# Nanobody mutations against an Enterobacteriaceae outer membrane protein

The target is an outer membrane protein from Enterobacteriaceae.

Target sequence (possibly a single domain): MKTVNTLAIAAVEVQSTPAGQHKVGTISASAGTNLGSLEDQLAQKADEMGATSYRITSVTGPNTLHGTAVIYK

Starting nanobody (numbered sequentially, not by an antibody scheme): QVQLQESGGGLVQPGGSLRLSCAASGDISSFKNLGWYRQSPGKQRELVATIYRYGLTNHVYSVKGRFTISRENAKNAWYLQMNSLKPEDTGVYYCHARDRLNRYSWGQGTQVTVSS

Predicted structure:
């Protein structure tokens, strides 16, 4: 079982594909109506996957928020 | 941009405990994440724990179950409770914050030494 790997810095939320990095996967999370909870969950999952950065690619709702993000290394 | 100051470091025996505090010069409630990093001699600075804006946390495997990050937005502060300390936890501990605009702030570091 893998938890958080040692990283120099926690993953950075970015708005576009970061230079010098490559996509290593996607992550998703669901929250009720609380966007902050969704954002925290995506950040936590990116860190658990050892990502350098992540980019939120969709958020759907409004009654049950579901979000997806691409993670990079 | 806020300024950060660590406190609570020191010399402790293996198995002991320390509580690190980070005080920020301004409001931290909107910050995306707050964290603790450490650097042992001859190694790169590494993440220890992160607390996110709405309270979720993440701890690296080597400290999980022994260290706990927490935040107190009303005091513009966050903490690292370090229990069951081991010699490999020795290093300089830095607090770190990322504001809602992705700007970084770092503290100057506080020494933690675990030895008999």
């Amino acid at each position: 079982m893998k938890t958080v790997n040692t990283l120099a810095i926690a993953a950075v939320e970015v708005q576009s594909t970061p230079a010098g990095q490559h996509k290593v996967g996607t992550i998703s999370a669901s929250a009720g109506t609380n966007l902050g909870s969704l954002e925290d969950q995506l950040a936590q999952k990116a860190d658990e996957m050892g990502a350098t950065s992540y980019r939120i690619t969709s958020v759907t709702g409004p009654n049950t928020l579901h979000g997806t993000a691409v993670i990079y290394k | 941009q806020v300024q950060l100051q660590e406190s609570g470091g020191g010399l402790v025996q293996p198995g002991g405990s320390l509580r690190l505090s980070c005080a920020a010069s301004g409001d931290i409630s909107s910050f995306k994440n707050l964290g603790w990093y450490r650097q042992s001699p001859g190694k790169q600075r590494e993440l220890v724990a992160t607390i996110y804006r709405y309270g979720l946390t993440n701890h690296v495997y080597s400290v999980k179950g022994r260290f706990t990050i927490s935040r107190e937005n009303a005091k513009n502060a966050w903490y690292l409770q370090m229990n069951s300390l081991k010699p490999e936890d020795t290093g300089v501990y830095y607090c770190h914050a990322r504001d809602r605009l992705n700007r970084y702030s770092w503290g100057q570091g506080t020494q933690v030494t675990v030895s008999s």

Every structure and binding outcome here is a computed prediction, and nothing has been measured.

## R98V

R98V, in the binder's CDR3, is expected to improve binding greatly over the starting design. With arginine, the nanobody has no reliable predicted placement on the target. The new valine makes no lasting target contact, so direct contacts don't explain the gain. Replacing a long, charged side chain with a compact hydrophobic one may help CDR3 settle into a useful shape. This mutant becomes the best design so far, and V98 carries forward.

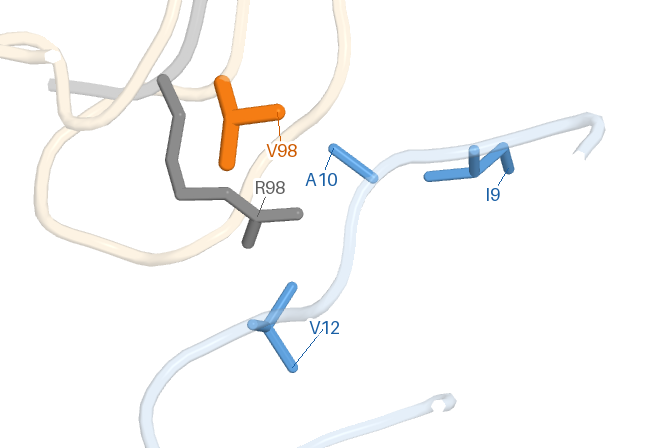
R98V near target I9, A10 and V12, with the old side chain gray, the new one orange and target residues blue. Only one of the repeated predictions is pictured each time, with dashes for its possible hydrogen bonds; the text counts only contacts that most of the models share.

## Y104D

Y104D appears to impair predicted binding severely compared with the best design so far. The CDR3 tyrosine lies against target I9 and V12, and with aspartate the complex can no longer be modelled with confidence. A small, charged group is probably a poor substitute for an aromatic ring on this hydrophobic patch. Y104 stays.

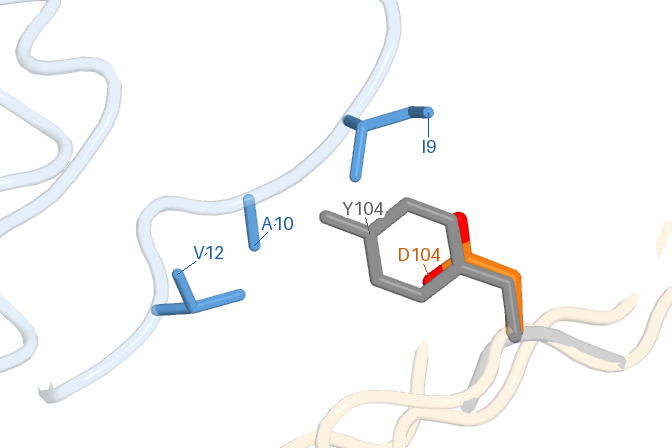
Y104D laid onto the earlier design's pose, with target I9, A10 and V12.

## H59L

For H59L, predicted affinity is about the same as that of the best design so far. Neither histidine nor leucine at this CDR2 position keeps steady contact with the target, which likely explains the indifference. The mutation is not kept.

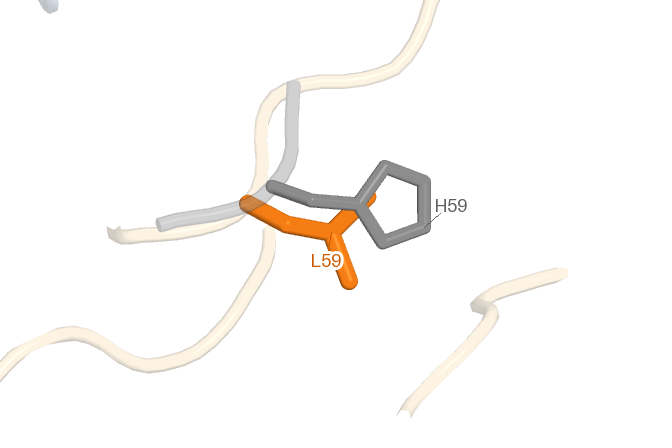
H59L, with no target residue close enough to draw.

## Y52R

For the Y52R mutant, we'd expect much weaker binding than for the best design so far. This CDR2 tyrosine rests along a target helix at D40, A43, Q44 and D47, and hydrogen bonds to D47. Arginine still reaches the first three and forms a salt bridge with D47.

Elsewhere, though, binder T57 loses its backbone hydrogen bond to target Q44, binder N102 loses its bond to the target E13 backbone, and binder Y104 comes off target V12. A flexible side chain may position the binder less well than a ring, even with a complementary charge. Y52 stays.

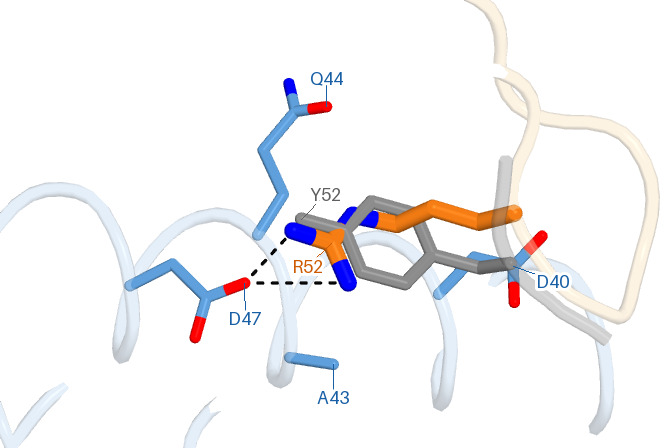
Y52R beside target D40, A43, Q44 and D47.

## Y52F

With Y52F, the predicted interaction is badly undermined. Phenylalanine preserves the packing against target D40, A43 and Q44, but both the hydrogen bond and the packing with D47 disappear. Since only the hydroxyl has been removed, that group seems to be an important anchor. The tyrosine is retained.

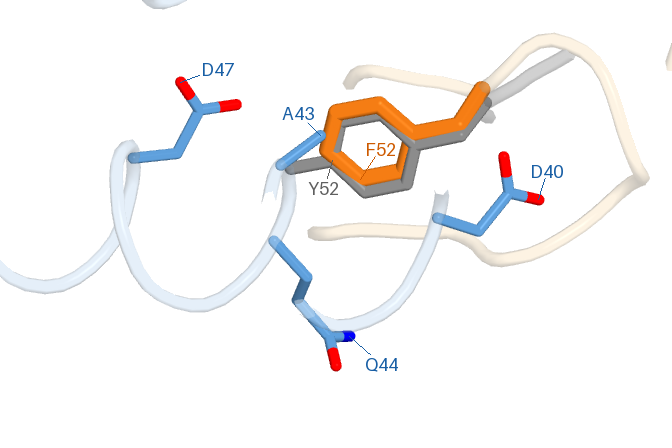
Y52F with target D40, A43, Q44 and D47.

## N102L

After N102L, the binder is predicted to bind more loosely. The CDR3 asparagine touches target V12 and hydrogen bonds to the backbone of target E13. Leucine keeps the V12 contact, but its side chain cannot make that bond. A salt bridge appears between binder K32 and target E13, apparently without making up the loss. N102 stays.

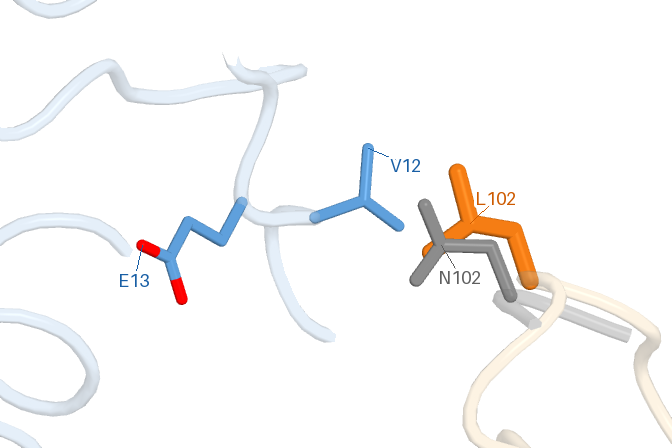
N102L next to target V12 and E13.

## Y52I

Y52I is expected to weaken binding sharply. Where tyrosine spans the target helix from D40 to D47, the isoleucine mutant yields no trustworthy binding arrangement. A shorter, branched side chain offers neither the flat ring nor the hydroxyl, so hydrophobicity alone seems insufficient. It is dropped.

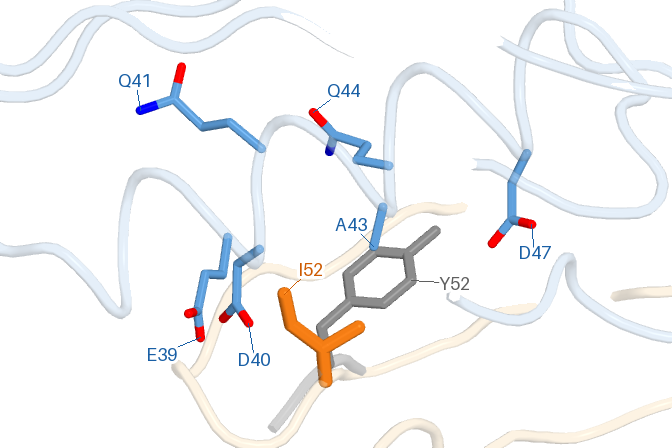
Y52I laid onto the earlier pose, with target E39, D40, Q41, A43, Q44 and D47.

## L56S

L56S appears to impair modelled binding heavily. In CDR2, leucine makes a backbone hydrogen bond to target D40 and nestles against D40, Q41 and Q44. Serine keeps the D40 contacts and adds a side-chain hydrogen bond there, but no longer reaches either glutamine. Polar residues have carbon-rich stems, and covering them probably matters more here than the added bond. L56 stays.

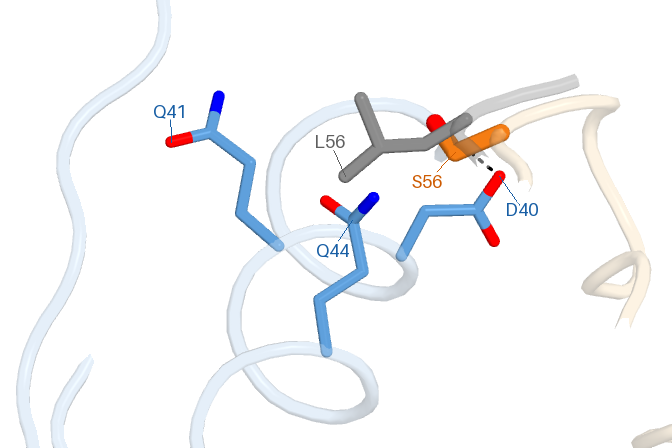
L56S against target D40, Q41 and Q44.

## T57N

For T57N, predicted affinity falls a long way. The CDR2 threonine hydrogen bonds to target Q44 through its backbone. Asparagine bonds to Q44 with its side chain instead, makes a backbone bond to target D40, and contacts D40 and Q41.

Its neighbors change partners too. Binder Y54 gains packing and a hydrogen bond with target E39, while binder L56 leaves target Q41 and Q44 for G36. The new contacts may come at the cost of leucine's better seat. T57 is retained.

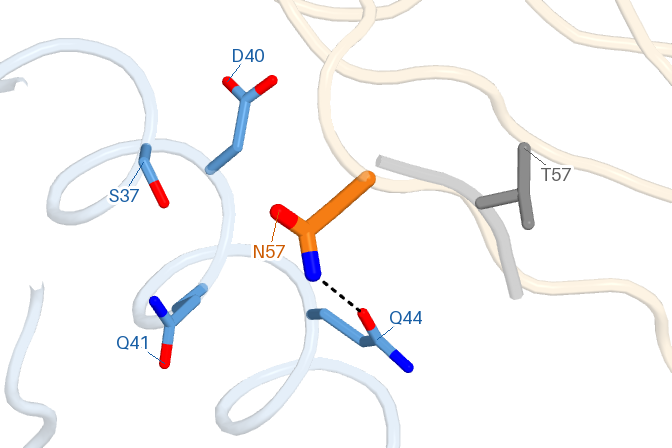
T57N with target S37, D40, Q41 and Q44.

## K32R

For the K32R mutant, we'd expect stronger binding than for the best design so far. The CDR1 lysine only grazes target E13, whereas arginine lies against it and forms a salt bridge. The charge is unchanged, so the longer reach and broad guanidinium group probably make the difference.

Binder N33 also gains contact with target A10 and a hydrogen bond to D47, and binder Y104 gains a hydrogen bond to the target A10 backbone. The best design so far now carries both R98V and K32R.

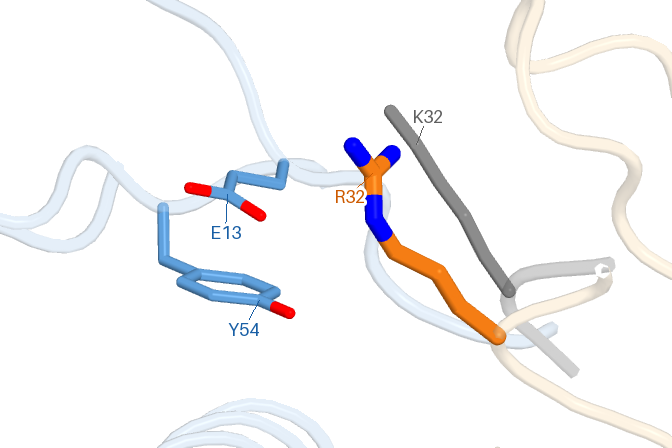
K32R with the target's E13 and Y54.

## Y52E

With Y52E, the modelled interaction is greatly undermined. The binder adopts a different pose, trading tyrosine's span from target D40 to D47 for glutamate contacts with S37 and D40, including a hydrogen bond to S37. The carboxylate ends up near the like charge of D40, so repulsion probably compounds the loss of the ring. Y52 stays.

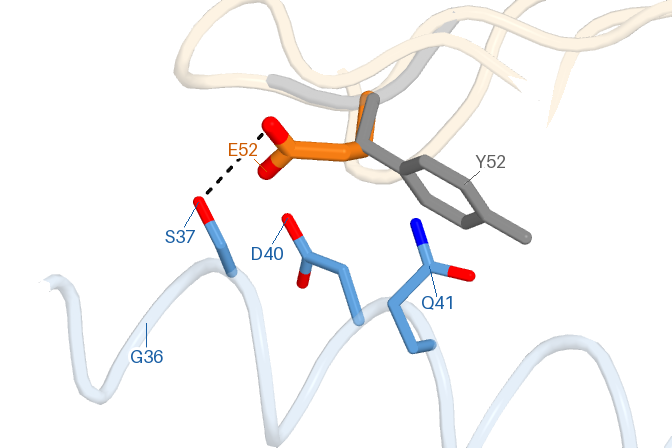
Y52E with the old binder laid onto the new pose, near target G36, S37, D40 and Q41.

## G55A

After G55A, the binder is predicted to bind far more loosely. This CDR2 glycine hydrogen bonds through its backbone to target D40, and adding just a methyl group leaves the model without a dependable placement. The turn may need a backbone shape that glycine adopts most easily. The glycine is kept.

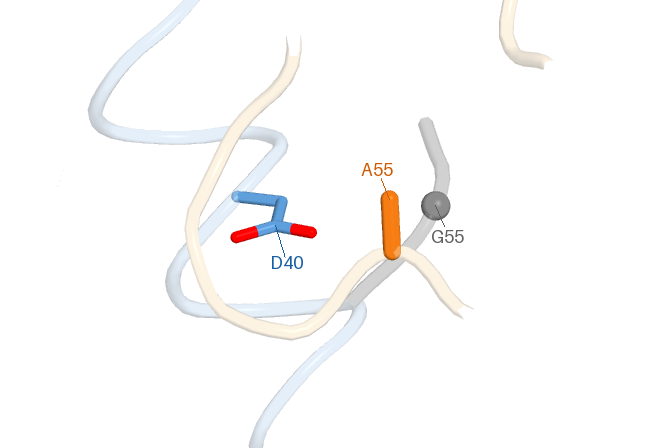
G55A beside target D40.

## T57D

T57D is expected to weaken binding substantially. In the best design so far, threonine now only brushes target Q44, and aspartate does the same. However, the pose shifts: binder Y54 gains contact with target E39, binder N33 loses its bond to target D47, and binder Y104 leaves target V12.

Extra negative charge may be unwelcome near this acidic helix, but neutral asparagine also fared poorly, so threonine may chiefly support the loop's shape. T57 stays.

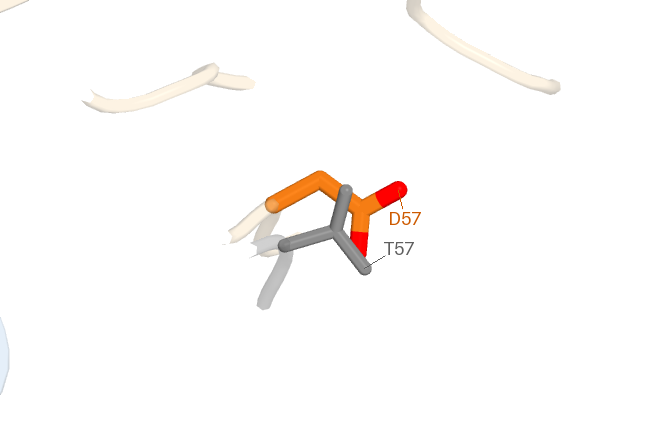
T57D, with no target residue near enough to show.

## Y54T

Y54T appears to impair predicted binding strongly. The binder's CDR2 tyrosine covers target G36 and D40 and makes a backbone hydrogen bond to D40. Threonine keeps these contacts and adds a side-chain bond to D40, while binder R53 gains a salt bridge with target E39.

However, binder N33 loses its bond to target D47, Y52 its packing there, and G55 its backbone bond to D40. The larger ring may help hold the surrounding interface in register. The mutation is dropped.

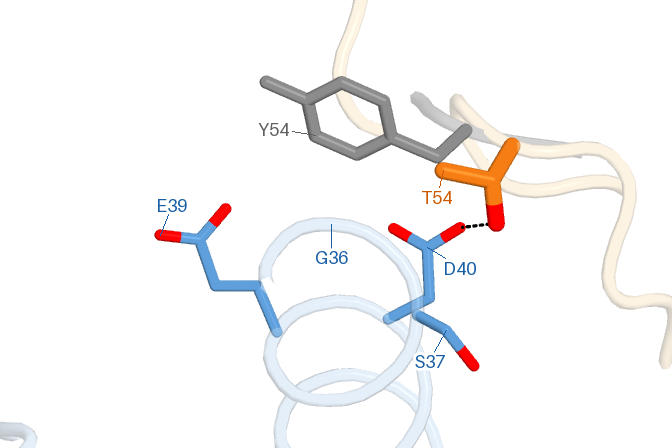
Y54T with target G36, S37, E39 and D40.

## G55H

For G55H, predicted affinity is far lower. Histidine retains glycine's backbone bond to target D40, and binder W106 picks up contact with target L7. But binder N33 loses its hold on target A10 and D47, and binder Y52 stops packing against D47. As with alanine, a side chain here may strain the turn. G55 stays.

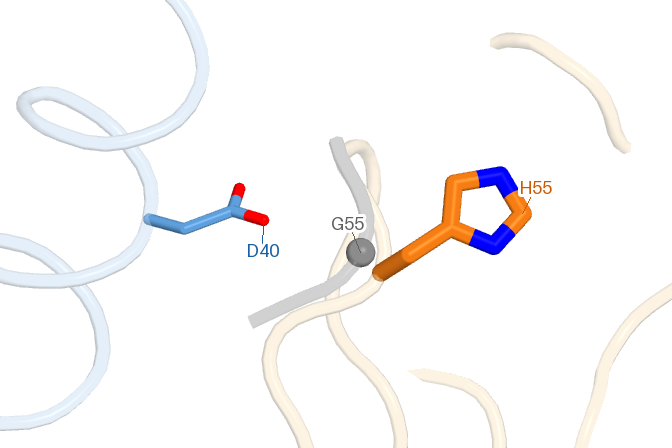
G55H next to target D40.

## Y52R again

For Y52R, now alongside R32, we'd expect much weaker binding than for the best design so far. Arginine again contacts target D40, A43 and Q44 and replaces tyrosine's hydrogen bond to D47 with a salt bridge. The pose shifts, binder N33 loses target A10 and D47, and binder R53 loses its backbone bond to target D40. Charge pairing again seems unable to replace tyrosine's fit, so Y52 remains.

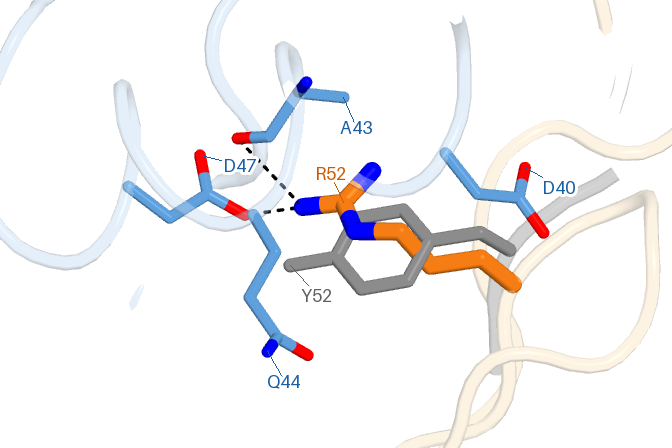
Y52R among target D40, A43, Q44 and D47.

## Y52F again

With Y52F on the same R32 background, the predicted interaction is severely undermined. This time, removing the hydroxyl that bonds to target D47 leaves no credible docked arrangement. The salt bridge available to R32 apparently cannot compensate, and the tyrosine is kept.

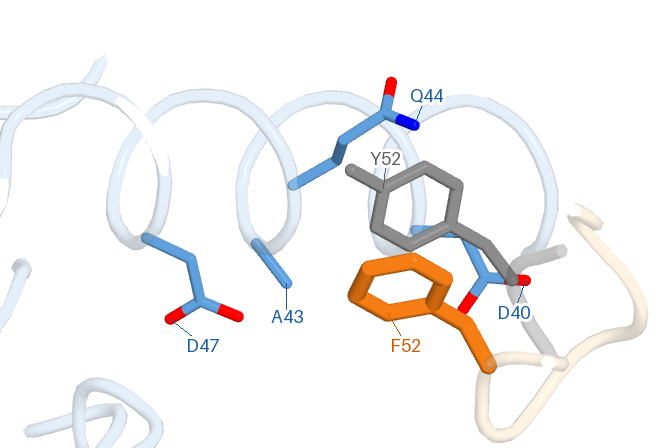
Y52F near target D40, A43, Q44 and D47.

## L56V

After L56V, the binder is expected to bind much more loosely. Valine keeps the backbone bond to target D40 and the packing against D40 and Q44, but falls short of Q41. Binder Y37 gains contact with target A8, to little apparent benefit. Serine also lost Q41, which suggests that leucine's reach matters as well as its hydrophobicity. L56 stays.

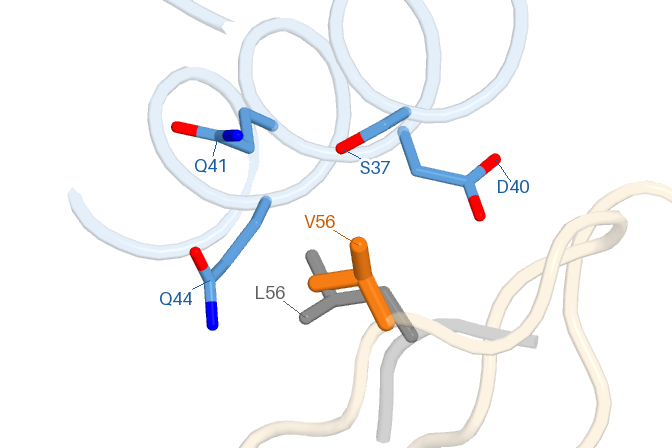
L56V with target S37, D40, Q41 and Q44.

## G55Y

G55Y is expected to weaken binding greatly. Like glycine, tyrosine makes the backbone bond to target D40, but binder R53 loses its own. Small and bulky replacements have both fared poorly, which fits a turn that depends on glycine's backbone freedom. The mutation is not kept.

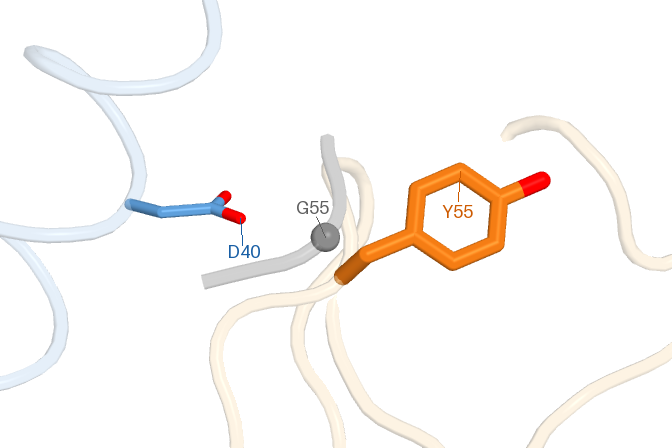
G55Y alongside target D40.

## The final design and what this target wants

The best design overall carries R98V and K32R. It has a confidently modelled interface and is predicted to bind far better than the start.

Final sequence: QVQLQESGGGLVQPGGSLRLSCAASGDISSFRNLGWYRQSPGKQRELVATIYRYGLTNHVYSVKGRFTISRENAKNAWYLQMNSLKPEDTGVYYCHAVDRLNRYSWGQGTQVTVSS

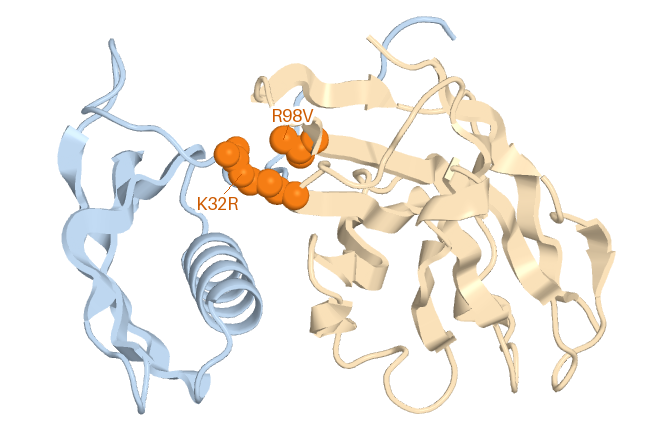
The final complex, with the target pale blue, the binder pale orange and the mutated side chains as orange spheres.

On the target helix, the predictions favor a closely fitted CDR2. The binder backbone from R53 through L56 hydrogen bonds to target D40. Around it, binder position 52 needs tyrosine's ring and its hydroxyl for target D47, position 54 prefers tyrosine over target G36, and position 55 needs glycine. Leucine at 56 reaches target Q41 and Q44, and threonine is preferred at 57 despite little direct contact.

On the target loop from I9 to E13, the predictions favor an aromatic Y104 over the hydrophobic I9 and V12, a polar N102 for the E13 backbone, and R32 for the E13 charge. Binder N33 links the two patches by contacting target A10 and D47. Valine is favored over arginine at binder position 98, probably for indirect reasons, while position 59 tolerates leucine.

The predictions argue against acidic side chains at binder positions 52, 57 and 104, shorter ones at 54 and 56, and any side chain at 55. They also warn against trusting a new hydrogen bond or salt bridge when it costs established contacts elsewhere.